# Editing a minibinder against a YtkA-like domain

The target is a YtkA-like domain-containing protein from Alphaproteobacteria.

Target sequence: MTALRLAGALAAAAACLSAGAFAQVGAQAPQAQVKMRAKADVACRPTSTALHYDCTIRLTNARTGEPLGGVTLTVGADMPSMPMMHSVRPVAAPPEPESGSYRARLALEMHGDWALQLNLSGPLRDRVVAIVRFEPGRAESRPGG

Starting binder sequence: SVDYYYRRFVYNYRRYGRSEAYKRYIIDELIEELDREVRRELYELIREFYRENRDDLDEEEIEFFEDFLREFRRYV

Predicted complex (target, then binder):
């Protein structure tokens, strides 16, 4: 008598359980605000002037990926291999028409790897660092791999 | 010399320590430029610095040191 194989009825019960946990709506417990963080993507191009680069900076919310418009952005730079020897004055990066895009013109002291210090203020306050390798005819972002 | 890399590391962590891009950059540089024996000496110096100064570090700096030391240890 092998009539004890009633596994079919138990499978239906298991399917009901997997559908039961879809409605999770509630205030996250935190009344303390989560510190909002930005992510930056930097692309730079050489200009006709040596050591001068035009950089486009795209700011997004690090959690949601949405563009961050309306930010007051400045860009400083120094060399991580020689941080006390080579730094440049921060410059403003005014917004471009595409939301979340900003443009800065950098005048560097030499080629090589530079850490760009992106200071954000306004609706969000943050500091973001990007590493860019600047060469006479090109610039390559090194976004941590 | 190890002293150069140590002093530079101590100077830079306050400026860049929250940055994953910087952490990746510095580990890759140390692996490429230093042999294993020097990396081991540097690791011990940085570990001692962290232990002696931990109480003066904020949470992001602590996380940076813990992550850096864990990863760099693989190369010493």
């Amino acid at each position: 008598m092998t009539a004890l194989r009633l596994a079919g009825a138990l499978a239906a019960a298991a399917a009901c359980l997997s559908a039961g946990a879809f409605a999770q709506v509630g205030a996250q417990a935190p009344q303390a605000q989560v510190k909002m963080r930005a992510k930056a993507d930097v692309a730079c191009r050489p200009t006709s002037t040596a050591l001068h680069y035009d950089c486009t900076i795209r700011l997004t919310n690090a959690r949601t990926g949405e563009p961050l418009g309306g930010v007051t952005l400045t860009v400083g730079a120094d060399m991580p291999s020689m941080p006390m020897m080579h730094s440049v004055r921060p410059v403003a990066a005014p917004p471009e028409p595409e939301s979340g895009s900003y443009r800065a013109r950098l005048a560097l002291e030499m080629h090589g790897d530079w850490a760009l210090q992106l200071n954000l203020s306004g609706p969000l306050r943050d500091r973001v660092v990007a590493i860019v390798r600047f060469e006479p005819g090109r610039a390559e972002s090194r976004p941590g791999g | 010399s190890v002293d150069y890399y140590y002093r530079r590391f101590v100077y830079n962590y306050r400026r860049y320590g929250r940055s994953e891009a910087y952490k990746r950059y510095i580990i890759d540089e140390l692996i490429e430029e230093l042999d294993r024996e020097v990396r081991r000496e540097l690791y011990e110096l940085i570990r001692e610095f962290y232990r002696e100064n931990r109480d003066d570090l904020d949470e992001e700096e602590i996380e940076f040191f813990e992550d850096f030391l864990r990863e760099f240890r693989r190369y010493v």

The structures here are computed rather than measured, and so is every effect, which reflects how a prediction rates the modelled interface.

## E20D

The starting binder is the first template, the design to which edits are made. Its E20, in helix 2, has no lasting contact with the target. The calculation is essentially indifferent to E20D, so the template stays. The aspartate keeps the charge and only grazes target G145, which probably leaves little to gain or lose.

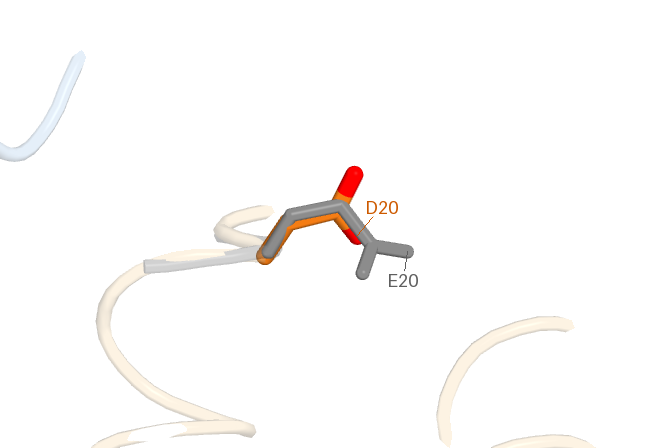
E20D, with the old side chain gray and the new one orange; target residues, blue in the close-ups, are too distant to appear here. Only one of the repeated predictions is pictured each time, with dashes for its possible hydrogen bonds; the text counts only contacts that most of the models share.

## R8L, R18A, Y25N and E60H

Binder R8, in helix 1, rests against target S81, and Y25, in helix 2, against target P80, D113 and R142. Loop residue R18 pairs with target D126 but lies near the like-charged R37, which forms a salt bridge with binder E60 in helix 4. The calculation strongly disfavors replacing all four. The binder can no longer be placed reliably, and no single edit can be blamed.

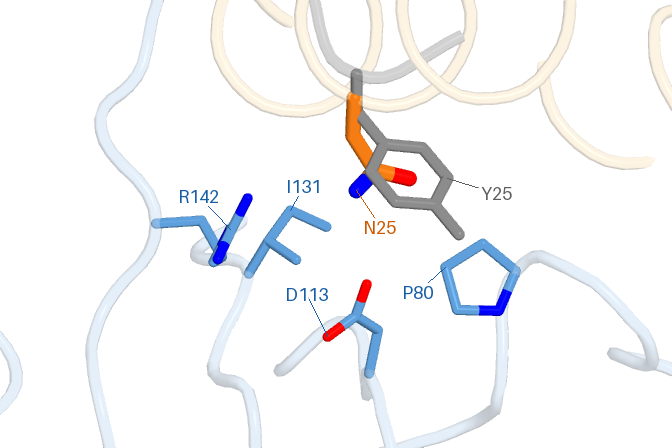
Y25N with target P80, D113, I131 and R142.

## K23R and R24L

Both sit in helix 2, where K23 makes no regular target contact and R24 lies against target G144. This variant is favored by the calculation and becomes the template. R23 also stays clear of the target, while L24 brushes target P143 and G144. A compact nonpolar side chain may suit that proline and glycine loop, though the two edits are not tested apart.

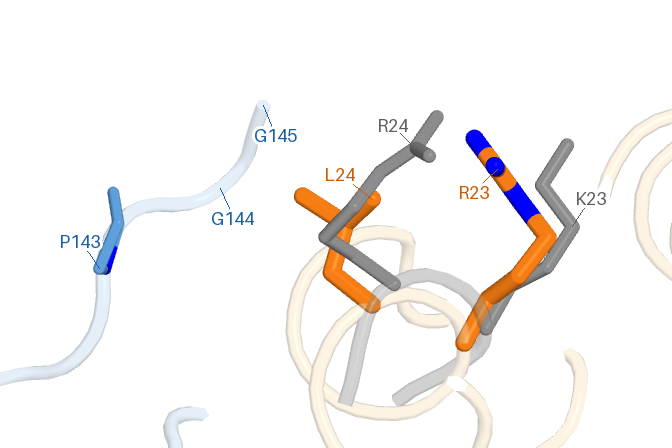
R24L and K23R with target P143, G144 and G145.

## R8T and D28E

In this template, R8 hydrogen-bonds to the backbone of target S81 and leans on S81 and P83. D28, in helix 2, forms a salt bridge with target R142. The pair is disfavored and set aside. E28 keeps the bridge, but T8 only skims target P80. Elsewhere, binder A21 gains a backbone hydrogen bond to target G144, and binder E29 pairs with target R133 while nearing the like-charged D113. Threonine's short reach is a plausible cause, though it is not isolated.

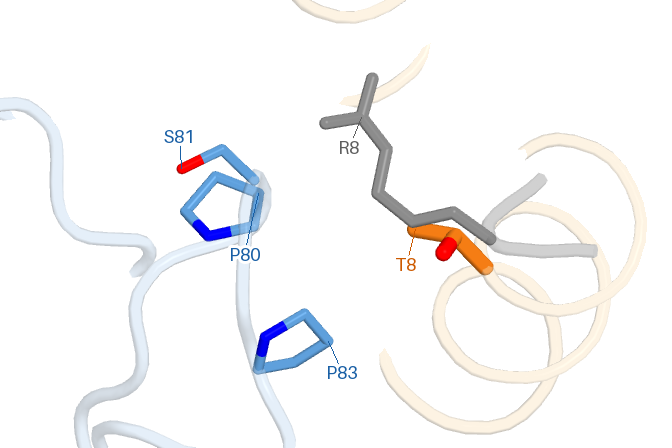
R8T with target P80, S81 and P83.

## R18K, E20M, L24F and D28R

Binder R18 lies near target R37, E20 is free of the target, L24 lightly touches target P143 and G144, and D28 pairs with target R142. Together the edits are heavily disfavored, and the template stands. No dependable complex emerges. Putting arginine opposite target R142 could turn attraction into repulsion, but the other edits may matter as much.

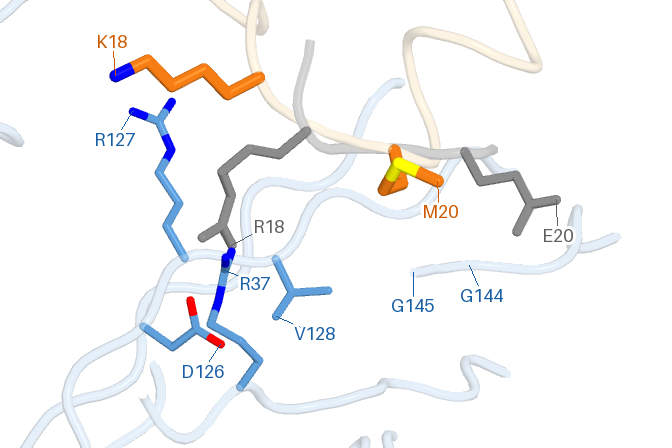
R18K and E20M with target R37, D126, R127, V128, G144 and G145.

## R14K, E20D, F49Y and E60D

R14 in helix 1, E20 in helix 2 and F49 in helix 3 make no sustained target contact, while E60 pairs with target R37. The calculation favors this conservative set, and all four edits go forward. D60 preserves the salt bridge, K14 and D20 just reach target R127 and G144 respectively, and Y49 stays off the interface. These small differences do not explain the gain.

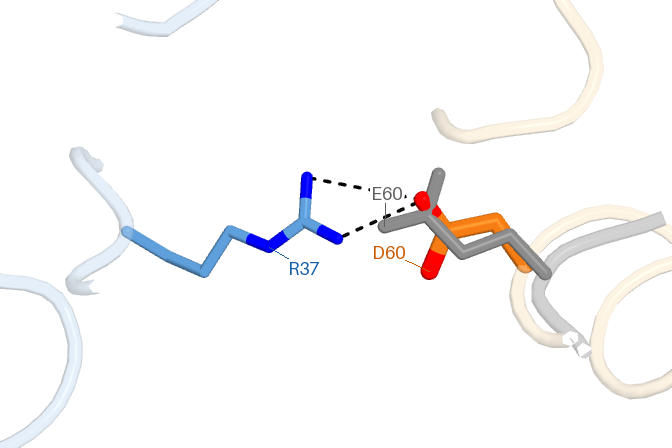
E60D with target R37.

## R8M

Binder R8 lies against target S81. Methionine in its place is strongly disfavored by the calculation, so arginine stays. This edit alone leaves the binding mode uncertain. Methionine is long and flexible but has neither the charge nor the hydrogen-bond donors of arginine, suggesting that the exposed backbone of this target loop wants a polar partner.

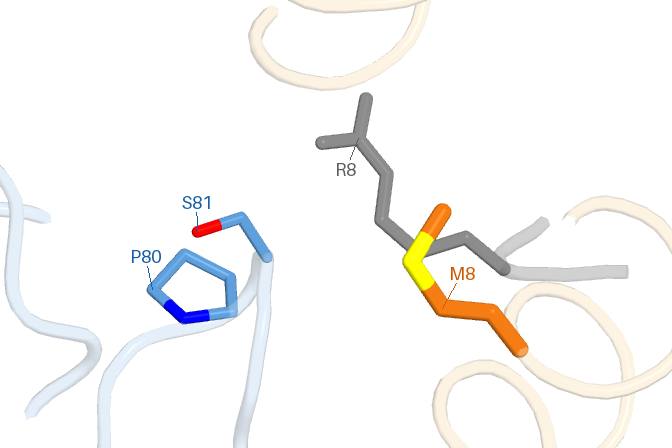
R8M with target P80 and S81.

## Y16R

Y16, in helix 1, hydrogen-bonds to target D78 and nestles against D78, P80, A115, Q117 and V129, mostly strand residues. The calculation disfavors Y16R by a wide margin, and it is dropped. R16 forms a salt bridge with target D78 but gives up the ring's packing. Binder S19 and L24 lose their contacts with target V129 and P143, although binder Y25 gains a hydrogen bond to target D113. A charge pair apparently cannot replace broad coverage of this partly nonpolar patch.

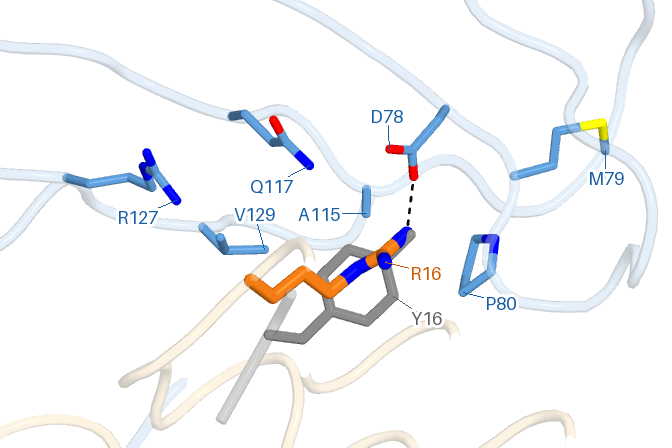
Y16R with target D78, P80, A115, Q117 and V129.

## N12T and A21M

N12, in helix 1, hydrogen-bonds to the backbone of target P80 and touches P83. A21, in helix 2, sits against target G144. The variant is disfavored, leaving the template as it is. T12 keeps the P83 contact without the hydrogen bond, M21 meets target P143 instead of G144, and binder Y25 bonds to target D113. Either the missing amide or the extra bulk at position 21 could be responsible.

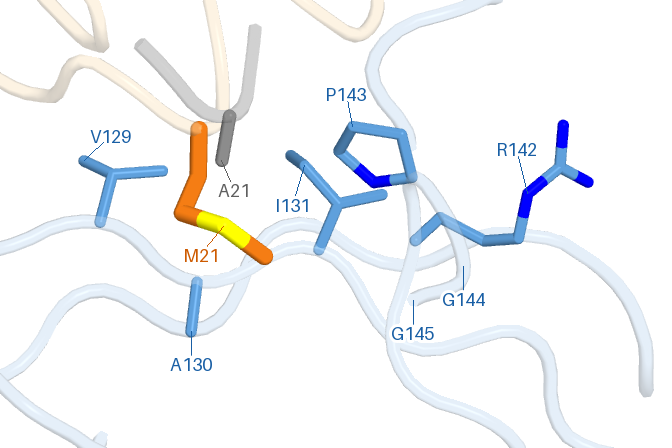
A21M with target V129, I131, R142, P143 and G144.

## R18P

In the loop between helices 1 and 2, R18 pairs with target D126, lies along target R127 and hydrogen-bonds to its backbone, and sits near the positive target R37. Proline is favored by the calculation and joins the template. P18 has no persistent target contact, binder S19 loses its hydrogen bond to the target V129 backbone, and binder E29 nears the like-charged target D113. Lost contacts hardly explain a gain, but proline may stiffen the loop, and it removes a positive charge from beside target R37.

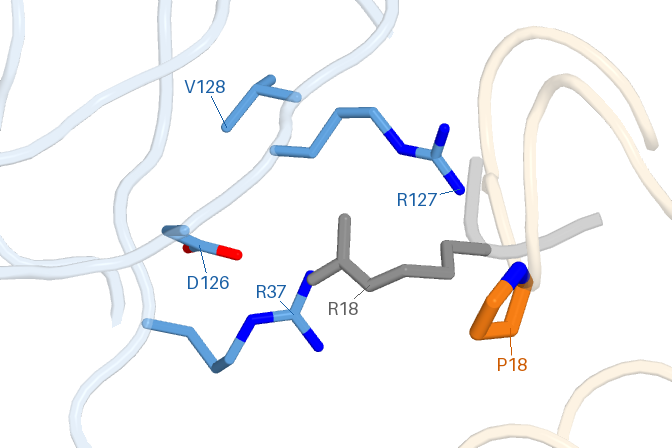
R18P with target R37, D126, R127 and V128.

## I31A and L42I

Neither I31 in helix 2 nor L42 in helix 3 engages the target. The calculation favors the pair, and this variant is the new template. The replacements also lie off the interface, so the contacts offer no explanation. An adjustment in how the binder's helices fit together is one possibility.

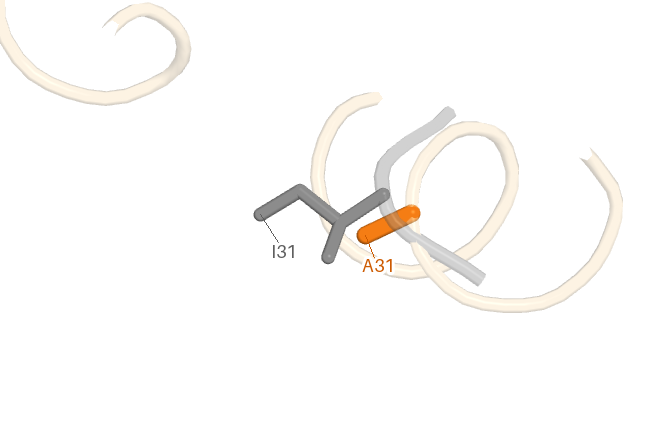
I31A, with no target residue near enough to be drawn.

## Y11Q, Y16F, A21S and Y25K

Y11, in helix 1, covers target P83 and M84, and Y16 holds its patch around target D78. A21 touches target I131 and G144, and Y25 lies against target P80, D113 and I131. This combination is strongly disfavored and is not kept. The prediction finds no convincing arrangement of the two proteins. Losing two rings and the Y16 hydroxyl probably strips away too much, but their separate costs are unknown.

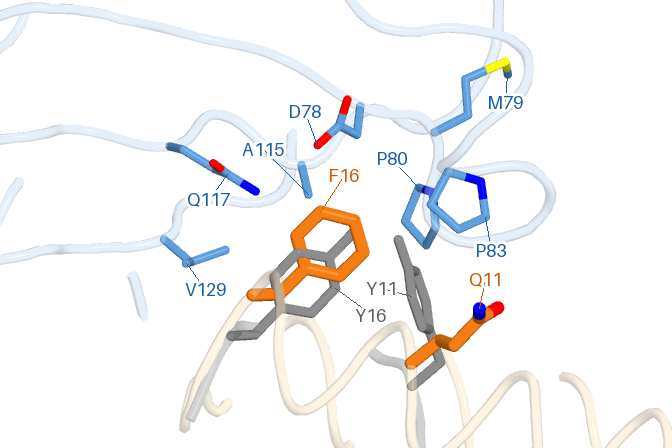
Y16F and Y11Q with target D78, P80, P83, A115, Q117 and V129.

## Y6F and L24A

Y6, in helix 1, is away from the interface, while L24 rests on target P143. The calculation disfavors these edits, so both are discarded. F6 remains out of contact, A24 scarcely reaches target P143, and binder A21 slips off target G144. The smaller residue at position 24 is the likelier cause, as it seems to loosen the hold on that loop.

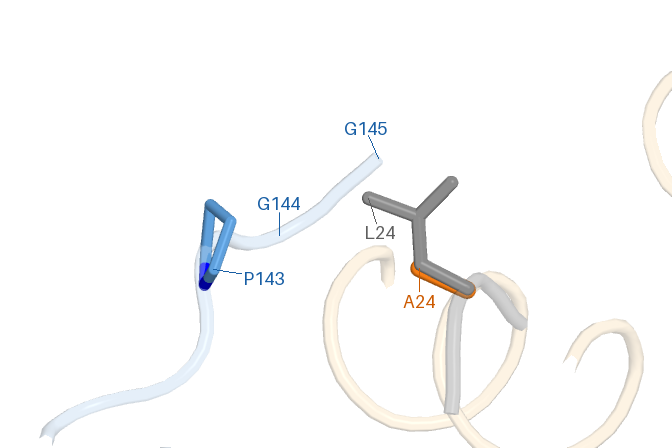
L24A with target P143, G144 and G145.

## L24D and L57F

L24 again starts against target P143, and L57, in the loop before helix 4, has no target partner. The variant is disfavored by the calculation, and both leucines stay. D24 makes only glancing contact with target P143 and G144, binder A21 loses G144, and F57 remains off the interface. Together with L24A, this suggests that the proline wants a nonpolar neighbor with some reach, although neither edit is tested alone.

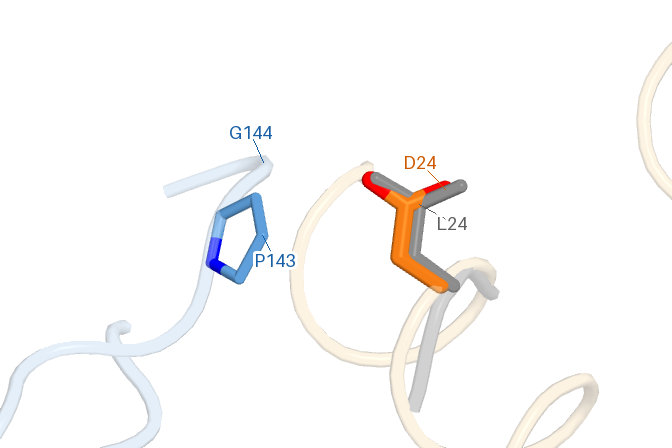
L24D with target P143 and G144.

## D28S

Binder D28 now only brushes target R142. Serine here is disfavored, and the template keeps its aspartate. S28 loses touch with the target and binder A21 leaves target G144, while binder Y25 gains a hydrogen bond to target D113. Even without a firm salt bridge, a negative charge near target R142 may help position helix 2.

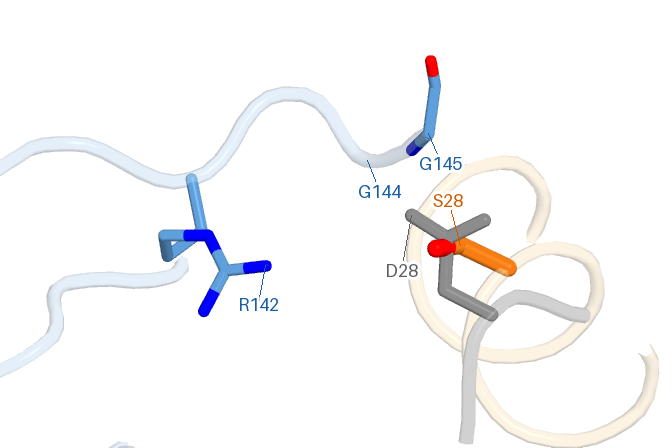
D28S with target R142, G144 and G145.

## Y16E and D28E

Y16 bonds to target D78 and covers the neighboring strand surface, while D28 sits at the edge of target R142. The calculation strongly disfavors the two glutamates, and neither is adopted. The binder's placement becomes unreliable. Y16E is the main suspect, since it removes the ring and would bring a negative charge toward target D78, though D28E may contribute.

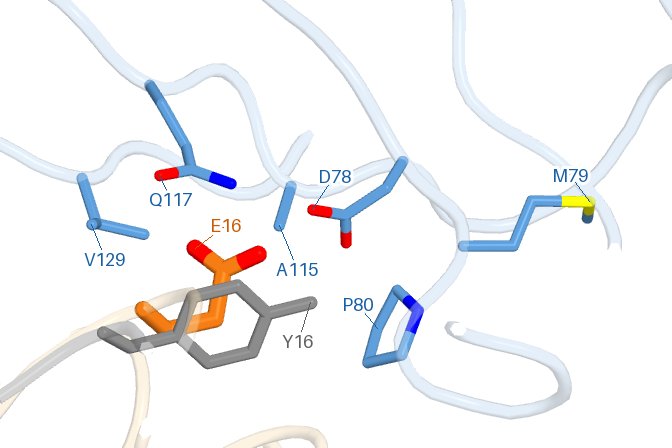
Y16E, with the variant laid onto the earlier design's pose, beside target D78, P80, A115, Q117 and V129.

## Y11A

The ring of binder Y11 lies across target P83 and M84. Cutting it back to alanine is disfavored, so the tyrosine remains. A11 only grazes target P83, and binder N12 and A21 lose their contacts with target P83 and G144. Binder R15 settles against target D78 and Y25 bonds to target D113, but these apparently do not make up for uncovering the nonpolar proline and methionine.

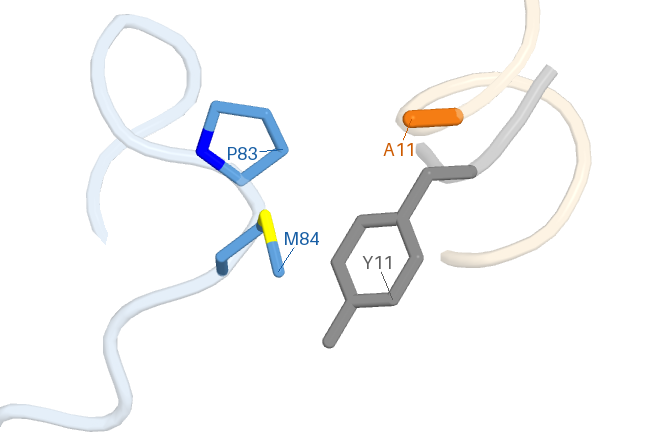
Y11A with target P83 and M84.

## R15Y and D60Y

R15, in helix 1, forms a salt bridge with target D78 and a backbone hydrogen bond to target R127. D60 pairs with target R37. The calculation disfavors the two tyrosines, and the template is unchanged. Y15 keeps the backbone bond and hydrogen-bonds to target Q117, which binder Y16 no longer touches. Y60 lies against target K35 and R37 and bonds to the K35 backbone, while binder N12 loses target P83. The new contacts probably fail to repay the loss of two salt bridges.

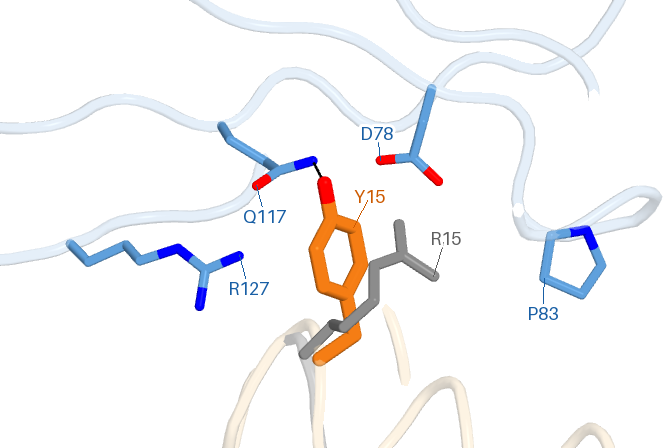
R15Y with target D78, P83, Q117 and R127.

## The final design and what the target wants

The best design is the template reached with I31A and L42I, which also carries R14K, R18P, E20D, K23R, R24L, F49Y and E60D. The calculation strongly favors it over the start and models its interface with confidence.

Final binder sequence: SVDYYYRRFVYNYKRYGPSDAYRLYIIDELAEELDREVRREIYELIREYYRENRDDLDEDEIEFFEDFLREFRRYV

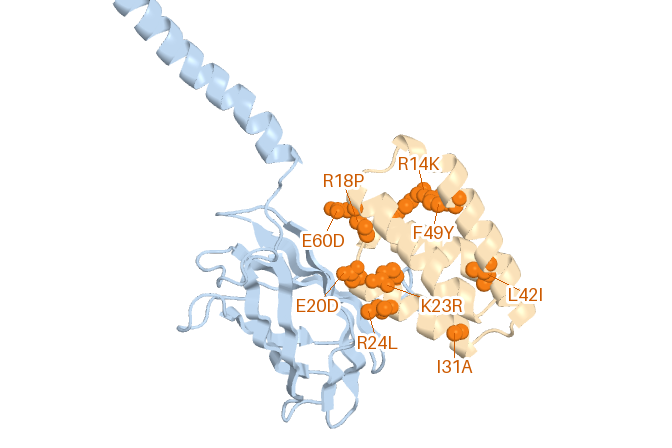
The final complex, with the target pale blue, the binder pale orange and the side chains that differ from the start as orange spheres.

The predictions favor keeping the contact face of helix 1 intact. Y16 supplies a ring for target P80, A115, Q117 and V129 and a hydroxyl for D78, and Y11 covers target P83 and M84. R8 provides a long, polar side chain that reaches the target S81 backbone. Single edits support all three. With less direct evidence, the predictions also favor the N12 amide at the target P80 backbone, positive R15 opposite target D78, and an acid at position 60 opposite target R37.

On helix 2, they favor an acid at position 28 near target R142 and, judging from combined edits, a small A21, a nonpolar L24 against target P143, and the Y25 ring over target P80 and I131. The loop before this helix fares better with proline than arginine at position 18. The changes to avoid, by these predictions, are a charged residue in place of Y16, a short or nonpolar residue in place of R8, trimming the side chains that cover the target's prolines, and trading the salt bridges for aromatic bulk.